# Side-chain edits in a minibinder against KhpA

The binder covered a mostly helical surface of the RNA-binding protein KhpA from Actinomycetota, where a hydrophobic patch lay between acidic and basic side chains. The 70-residue minibinder met this surface with two helices, their adjoining loops and its N-terminal tail. All structures and binding outcomes described here were computational predictions, not measurements.

Target sequence: MRMDTAETIGTDQAASSMPSDKVADLVEYIVCGLVDDEDAVALDVTDSASDTLIEVSCAEQDAGRIIGRHGRTIKAIRTLARALGQRVGTAVEVEVLG

Starting binder sequence: NRRQGRESRAARRAERQAAFLEVLENENLTEEDLEALLRTAILIGFPEEVFRQTVRVAERNGFDVERFLQ

Co-folded model of the target and the binder:
Amino acid sequence: MRMDTAETIGTDQAASSMPSDKVADLVEYIVCGLVDDEDAVALDVTDSASDTLIEVSCAEQDAGRIIGRHGRTIKAIRTLARALGQRVGTAVEVEVLG
Amino acid sequence: NRRQGRESRAARRAERQAAFLEVLENENLTEEDLEALLRTAILIGFPEEVFRQTVRVAERNGFDVERFLQ
Repeated sequence: MRMDTAETIGTDQAASSMPSDKVADLVEYIVCGLVDDEDAVALDVTDSASDTLIEVSCAEQDAGRIIGRHGRTIKAIRTLARALGQRVGTAVEVEVLG
Repeated sequence: NRRQGRESRAARRAERQAAFLEVLENENLTEEDLEALLRTAILIGFPEEVFRQTVRVAERNGFDVERFLQ
């Protein structure tokens, strides 16, 4: 018999299918196409009620490929991520950790 | 939540490509969106069929693809 029965019951499906899953798939697709070491690519996705932050990690030699000359590649990634985010109902930011 | 290594590479690649193709279905693609689609397709070397589809969508939306490719 448990003594402490006043448990918090807020375990709704925060980790279930999220709109951000599609946006993360898109970002991963582009990034994995750009890098030398696909196995080092990791995305850290943070969802809030209407916003999604995607933080991209990669091998040190690949960060420049994701950013691109004059930042043009990361700008294109952000543009597409926001466009898909708009379709699925979340405001998206993308950052490269480095 | 962290994402690292999903199912098999083949399944991941198909799901990821589908996400890109879904952007092409967006009703409000701006000129900047279309430019980003084309630039991304060129940079990562889409299969010819996907690239041609991207070009068709851009032209349908009034984007001057020939000028962009110059």

Each variant was compared with the reference, the best design up to that point, beginning with the starting binder.

## E22Q + E32H

E22Q + E32H was predicted to bind far more weakly. Binder Glu22, in helix 1, had packed against target Leu84 and formed salt bridges with Lys22 and Arg87, while binder Glu32, in helix 2, had grazed target Thr79. The variant could not be placed reliably, and the effects of the two edits could not be separated.

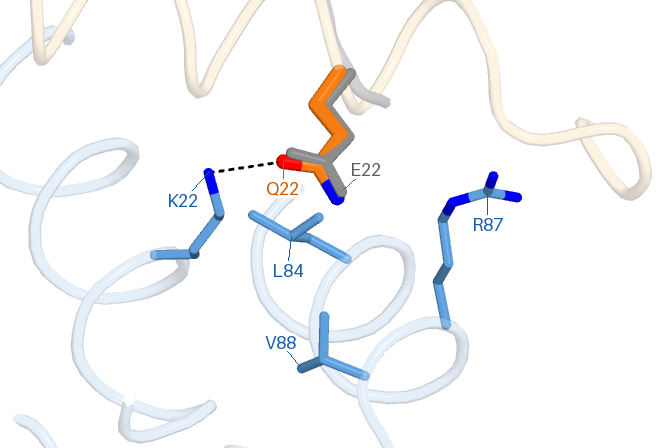
E22Q, with the old side chain in gray, the new in orange, and target Lys22, Leu84, Arg87 and Val88 in blue. Each close-up shows one of several predicted models, with close polar atoms joined by dashes; the discussion ignores those that don't recur across predictions.

## N1Y + E25W

N1Y + E25W left predicted affinity about the same. In the binder's tail, Tyr1 kept the backbone hydrogen bond to target Val45, packed against it and hydrogen-bonded to Asp21. In helix 1, Trp25 gave up the salt bridge to target Arg87. Gains, including new salt bridges elsewhere, may have offset that loss.

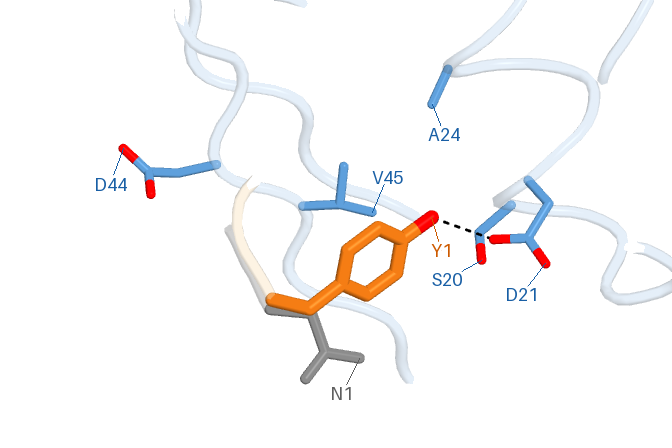
N1Y beside target Asp21, Asp44 and Val45.

## E22Y

With E22Y, predicted binding was essentially unchanged. The tyrosine lost both salt bridges but lay against target Lys22, Leu84 and Arg87, with a backbone hydrogen bond to Arg87. Packing apparently could substitute for charge here.

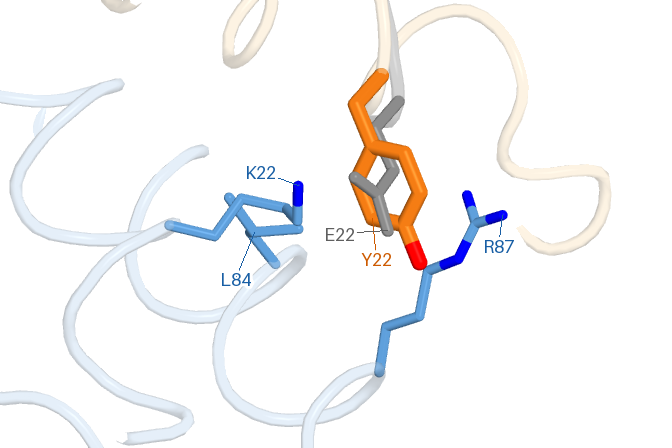
E22Y among target Lys22, Leu84 and Arg87.

## E22G + L43Y

E22G + L43Y was predicted to destabilize the complex severely. Glycine removed the side chain bridging target Lys22 and Arg87, and tyrosine enlarged a helix 2 residue that had rested on target Thr73. No dependable binding mode emerged. Lost packing, a more flexible helix or crowding could each have contributed.

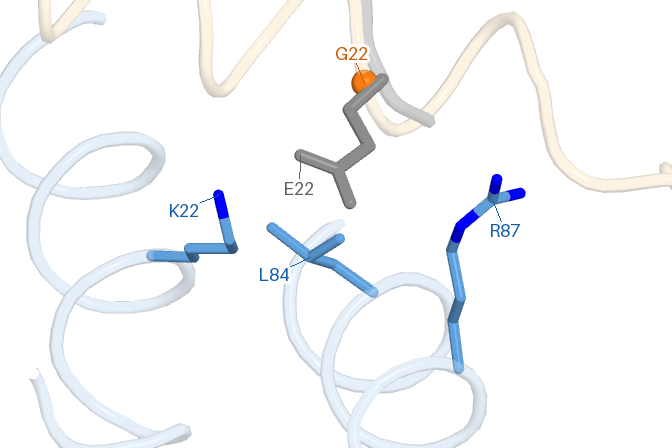
E22G with target Lys22, Leu84 and Arg87.

## A36L

A36L sharply decreased predicted affinity. Binder Ala36, in helix 2, had nestled against target Ala76, Thr79 and Leu80, whereas the variant had no well-defined placement. The space probably suited a methyl group and could not hold leucine.

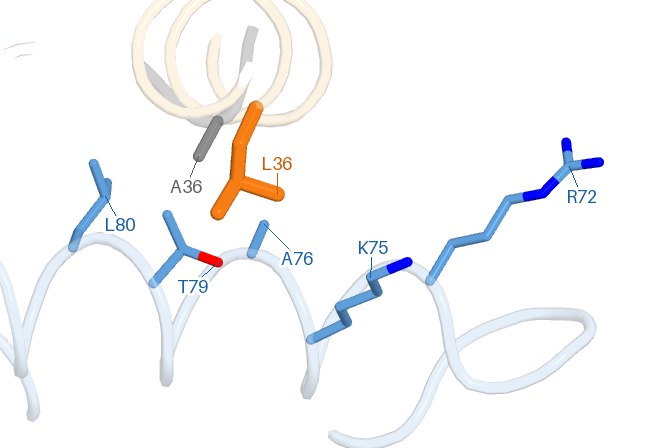
A36L overlaid on the reference pose, near target Ala76, Thr79 and Leu80.

## R12Y

R12Y was predicted to bind about as tightly as the reference. The salt bridge from this helix 1 position to target Glu28 became a marginal contact, and the binder shifted. Target Asp25 paired with binder Arg2 and Arg16 instead of Arg3, suggesting that neighboring arginines could compensate.

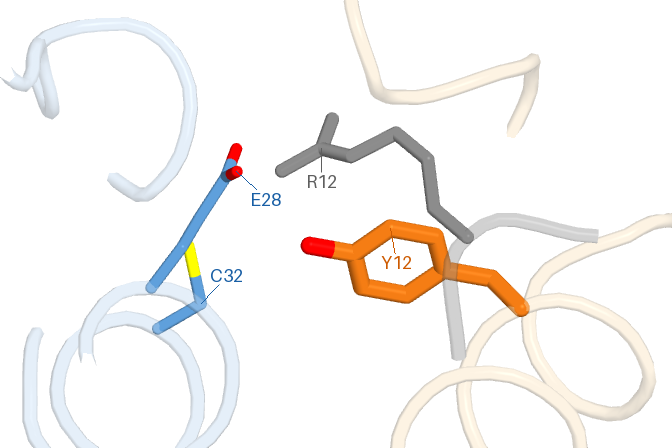
R12Y near target Glu28 and Cys32.

## R16L

R16L was predicted to diminish binding. Binder Arg16, in helix 1, had stretched across target Asp25, Glu28 and Tyr29; with leucine, the binder's position became uncertain. A long, positive side chain probably suited this acidic patch better than a branched hydrocarbon.

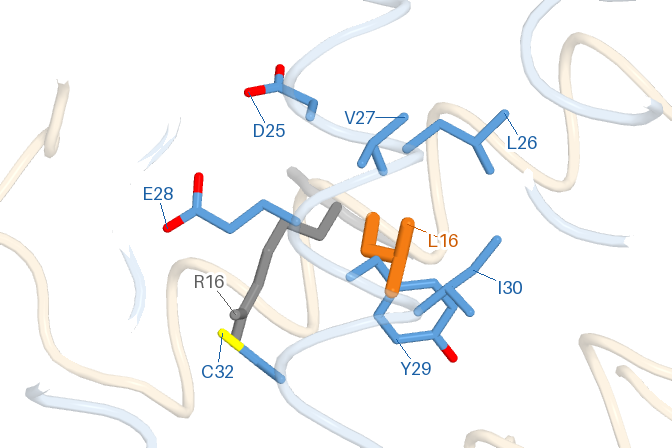
R16L superimposed on the reference pose, with target Asp25, Glu28 and Tyr29.

## N26I

N26I was predicted to bind far more tightly. In the loop between the binder's interface helices, Asn26 had only brushed target Ala83 and Arg87. Isoleucine packed against both, plausibly extending the hydrophobic interface over the alanine methyl and the arginine's aliphatic stem. A like-charge approach between binder Arg39 and target Arg72 also disappeared. This variant became the reference.

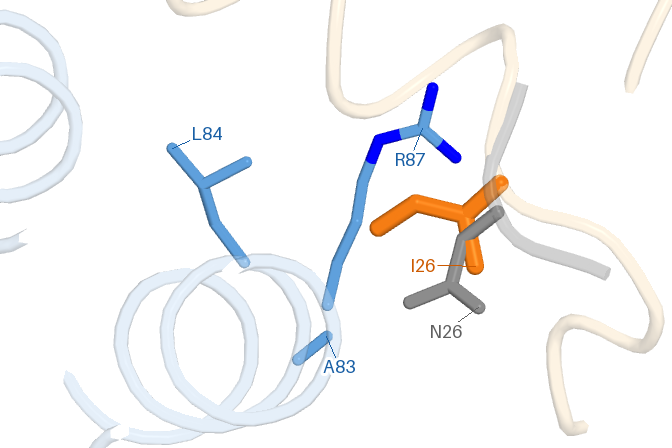
N26I beside target Ala83, Leu84 and Arg87.

## N1Q + R2I

N1Q + R2I made little difference to predicted affinity. The tail lost its backbone hydrogen bond to target Val45 and its salt bridge to Asp44, and neither new residue found a lasting partner. Those contacts therefore seemed dispensable.

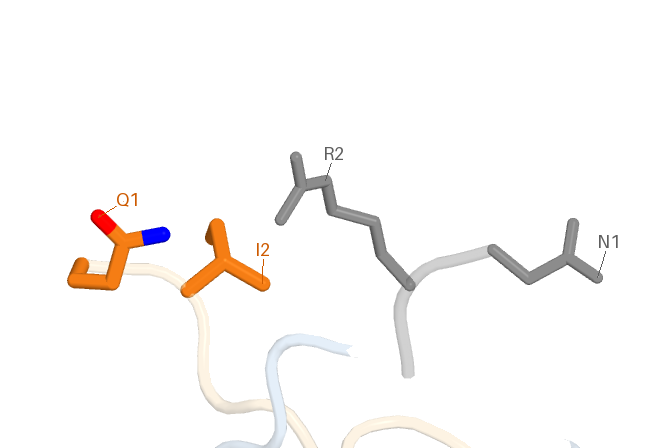
N1Q and R2I, with the old binder laid onto the new pose and no target residue near enough to draw.

## F46W

F46W was predicted to destabilize the complex. In the loop after helix 2, either ring packed against target Tyr29, so local contacts did not explain the result. Elsewhere, binder Arg9 lost a salt bridge to target Asp39 and binder Arg39 again neared target Arg72, perhaps reflecting adjustment to the larger ring.

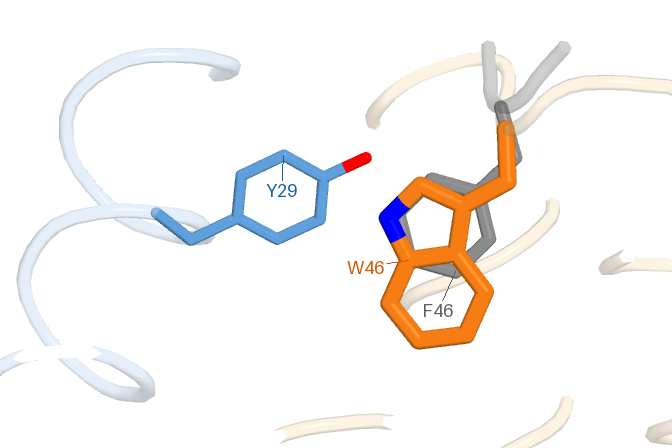
F46W next to target Tyr29.

## R2M

Predicted binding held steady with R2M. Methionine lost the salt bridge to target Asp44 and only skimmed Ala42 and Leu43, while binder Arg13 gained a salt bridge to target Glu38. Again, the tip of the tail appeared to matter little.

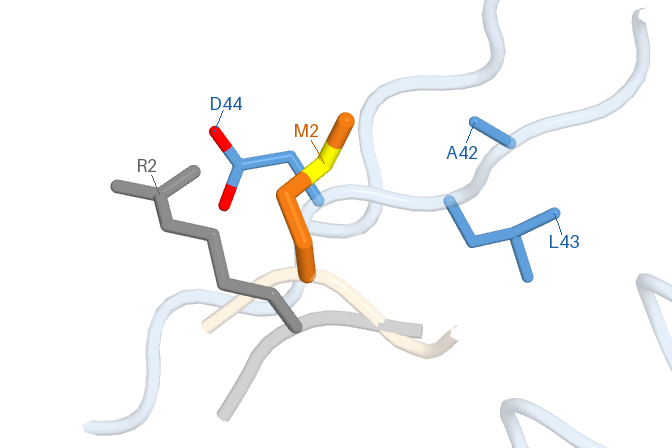
R2M near target Ala42, Leu43 and Asp44.

## E15R + D33Q

E15R + D33Q was predicted to boost binding. Both original acidic residues had made only glancing contacts. In helix 1, Arg15 now packed against target Asp25 and formed a salt bridge with it, replacing a like charge with an opposite one. In helix 2, the longer, neutral Gln33 reached target Thr79 and Ala83. Binder Gln17 also gained a hydrogen bond to target Tyr29. Either edit could have been responsible, and both were carried forward.

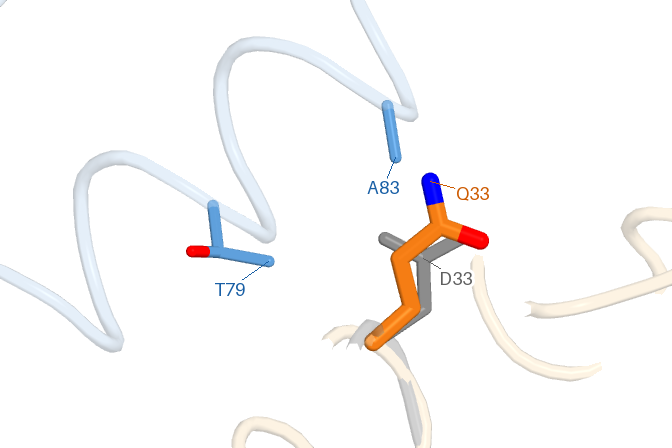
D33Q beside target Thr79 and Ala83.

## R39F

R39F left the predicted stability of the complex about the same. From helix 2, phenylalanine packed against target Arg72, Thr73 and Ala76, a surface the arginine had scarcely reached. The added contact brought no evident benefit.

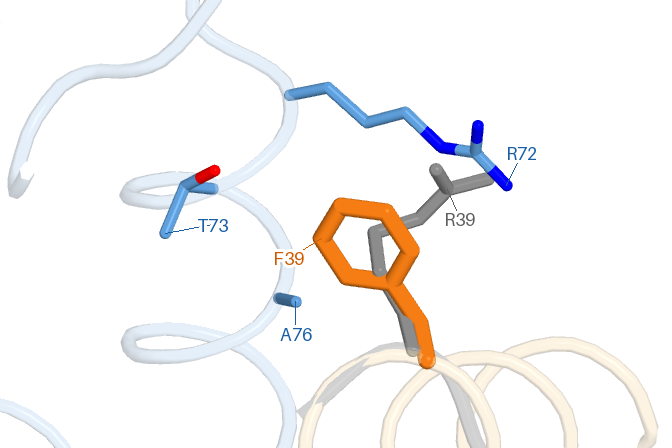
R39F with target Arg72, Thr73 and Ala76.

## R16E + V23S

With R16E + V23S, predicted affinity decreased greatly. Binder Glu16 lost the arginine's packing and its salt bridge to target Glu28, and brought negative charge near Asp25. Further along helix 1, Ser23 gave up valine's packing against target Leu26 and Leu84. The binder shifted, and its Arg15 parted from target Asp25. Both repulsion and lost hydrophobic contact were plausible causes.

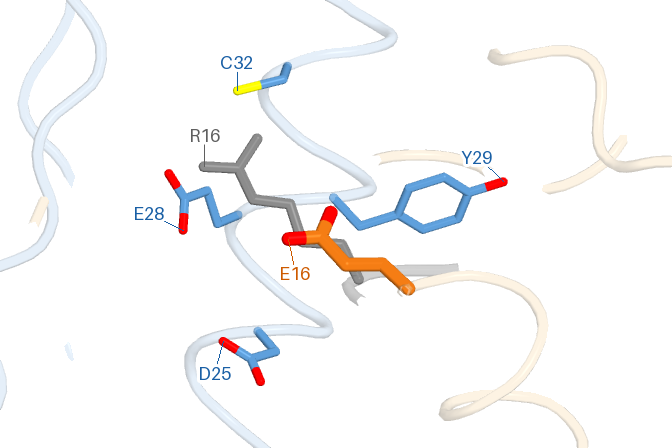
R16E near target Asp25, Glu28 and Tyr29.

## A19I

A19I was predicted to bind more weakly. This helix 1 position still touched target Asp25 and Leu26, but binder Arg15 and Arg16 no longer packed against that aspartate, and binder Arg9 lost its salt bridge to target Asp39. The added bulk may have propped the helix away from the surface.

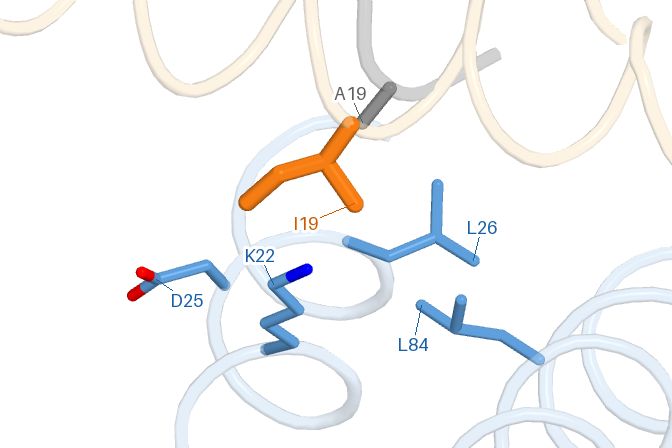
A19I among target Lys22, Asp25, Leu26 and Leu84.

## T40I

T40I had no appreciable effect on predicted binding. In helix 2, isoleucine retained threonine's contacts with target Ile30 and Leu80 and added Ala76. Either β-branched side chain seemed to fit, with no need for a hydroxyl.

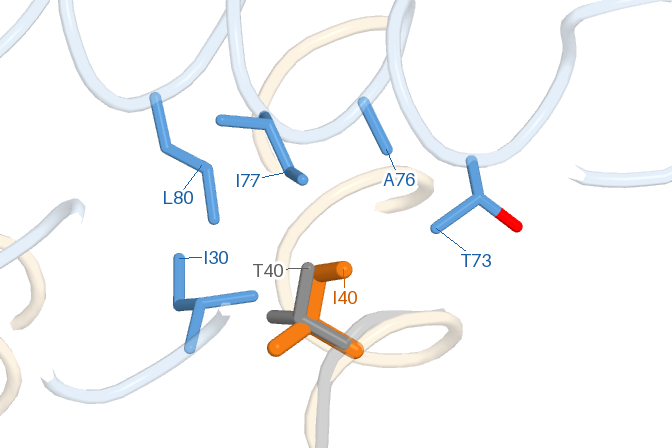
T40I beside target Ile30, Ala76 and Leu80.

## I44A

I44A increased predicted affinity. At the end of helix 2, alanine kept contact with target Gly33 and Leu34 but relinquished Tyr29. Binder Phe46 now reached target Ile30, although binder Gln33 lost its packing against target Ala83. The smaller side chain may have let the neighboring ring settle further onto the hydrophobic patch. The edit was retained.

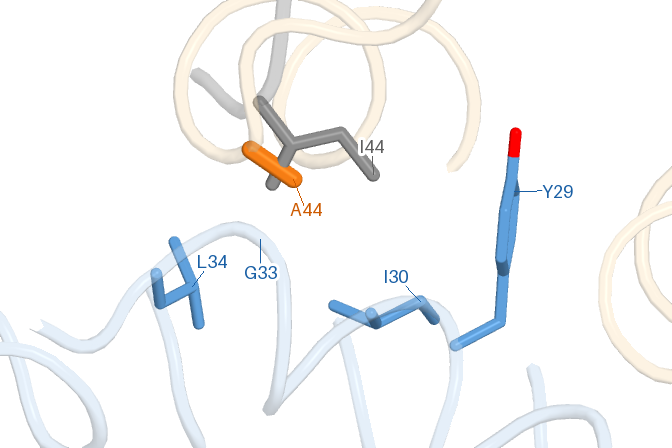
I44A with target Tyr29, Ile30, Gly33 and Leu34.

## E15R + N26I + D33Q + I44A

The best design combined these four edits. It had a confidently modelled interface and was predicted to bind far more tightly than the starting binder.

Final binder sequence: NRRQGRESRAARRARRQAAFLEVLEIENLTEEQLEALLRTAILAGFPEEVFRQTVRVAERNGFDVERFLQ

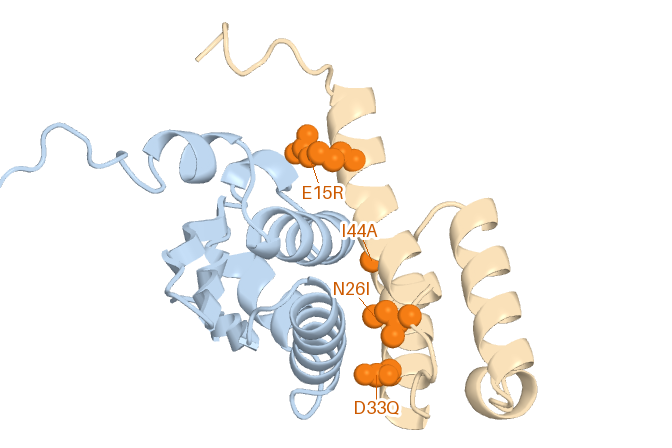
The final complex, with the target in pale blue, the binder in pale orange and side chains differing from the start as orange spheres.

The predictions favored a close hydrophobic fit over target Leu26, Tyr29, Ile30, Leu80 and Leu84, supplied by binder Phe20, Val23, Leu37, Thr40 and Phe46. A nonpolar residue at binder position 26 extended that fit to target Ala83 and Arg87 and gave the largest predicted gain. Alanine was preferred to the bulkier alternatives at binder positions 19, 36 and 44, and phenylalanine to tryptophan at 46.

Around this core, the favored design set binder Arg15 and Arg16 against target Asp25 and Glu28, and binder Gln33 against target Thr79, although positions 15 and 33 were only tested together. Binder position 22 accepted glutamate or tyrosine, and edits at 1, 2, 12, 39 and 40 changed little. The predictions argued chiefly against removing the positive charge at binder position 16 and against adding bulk where its helices lay close to the target.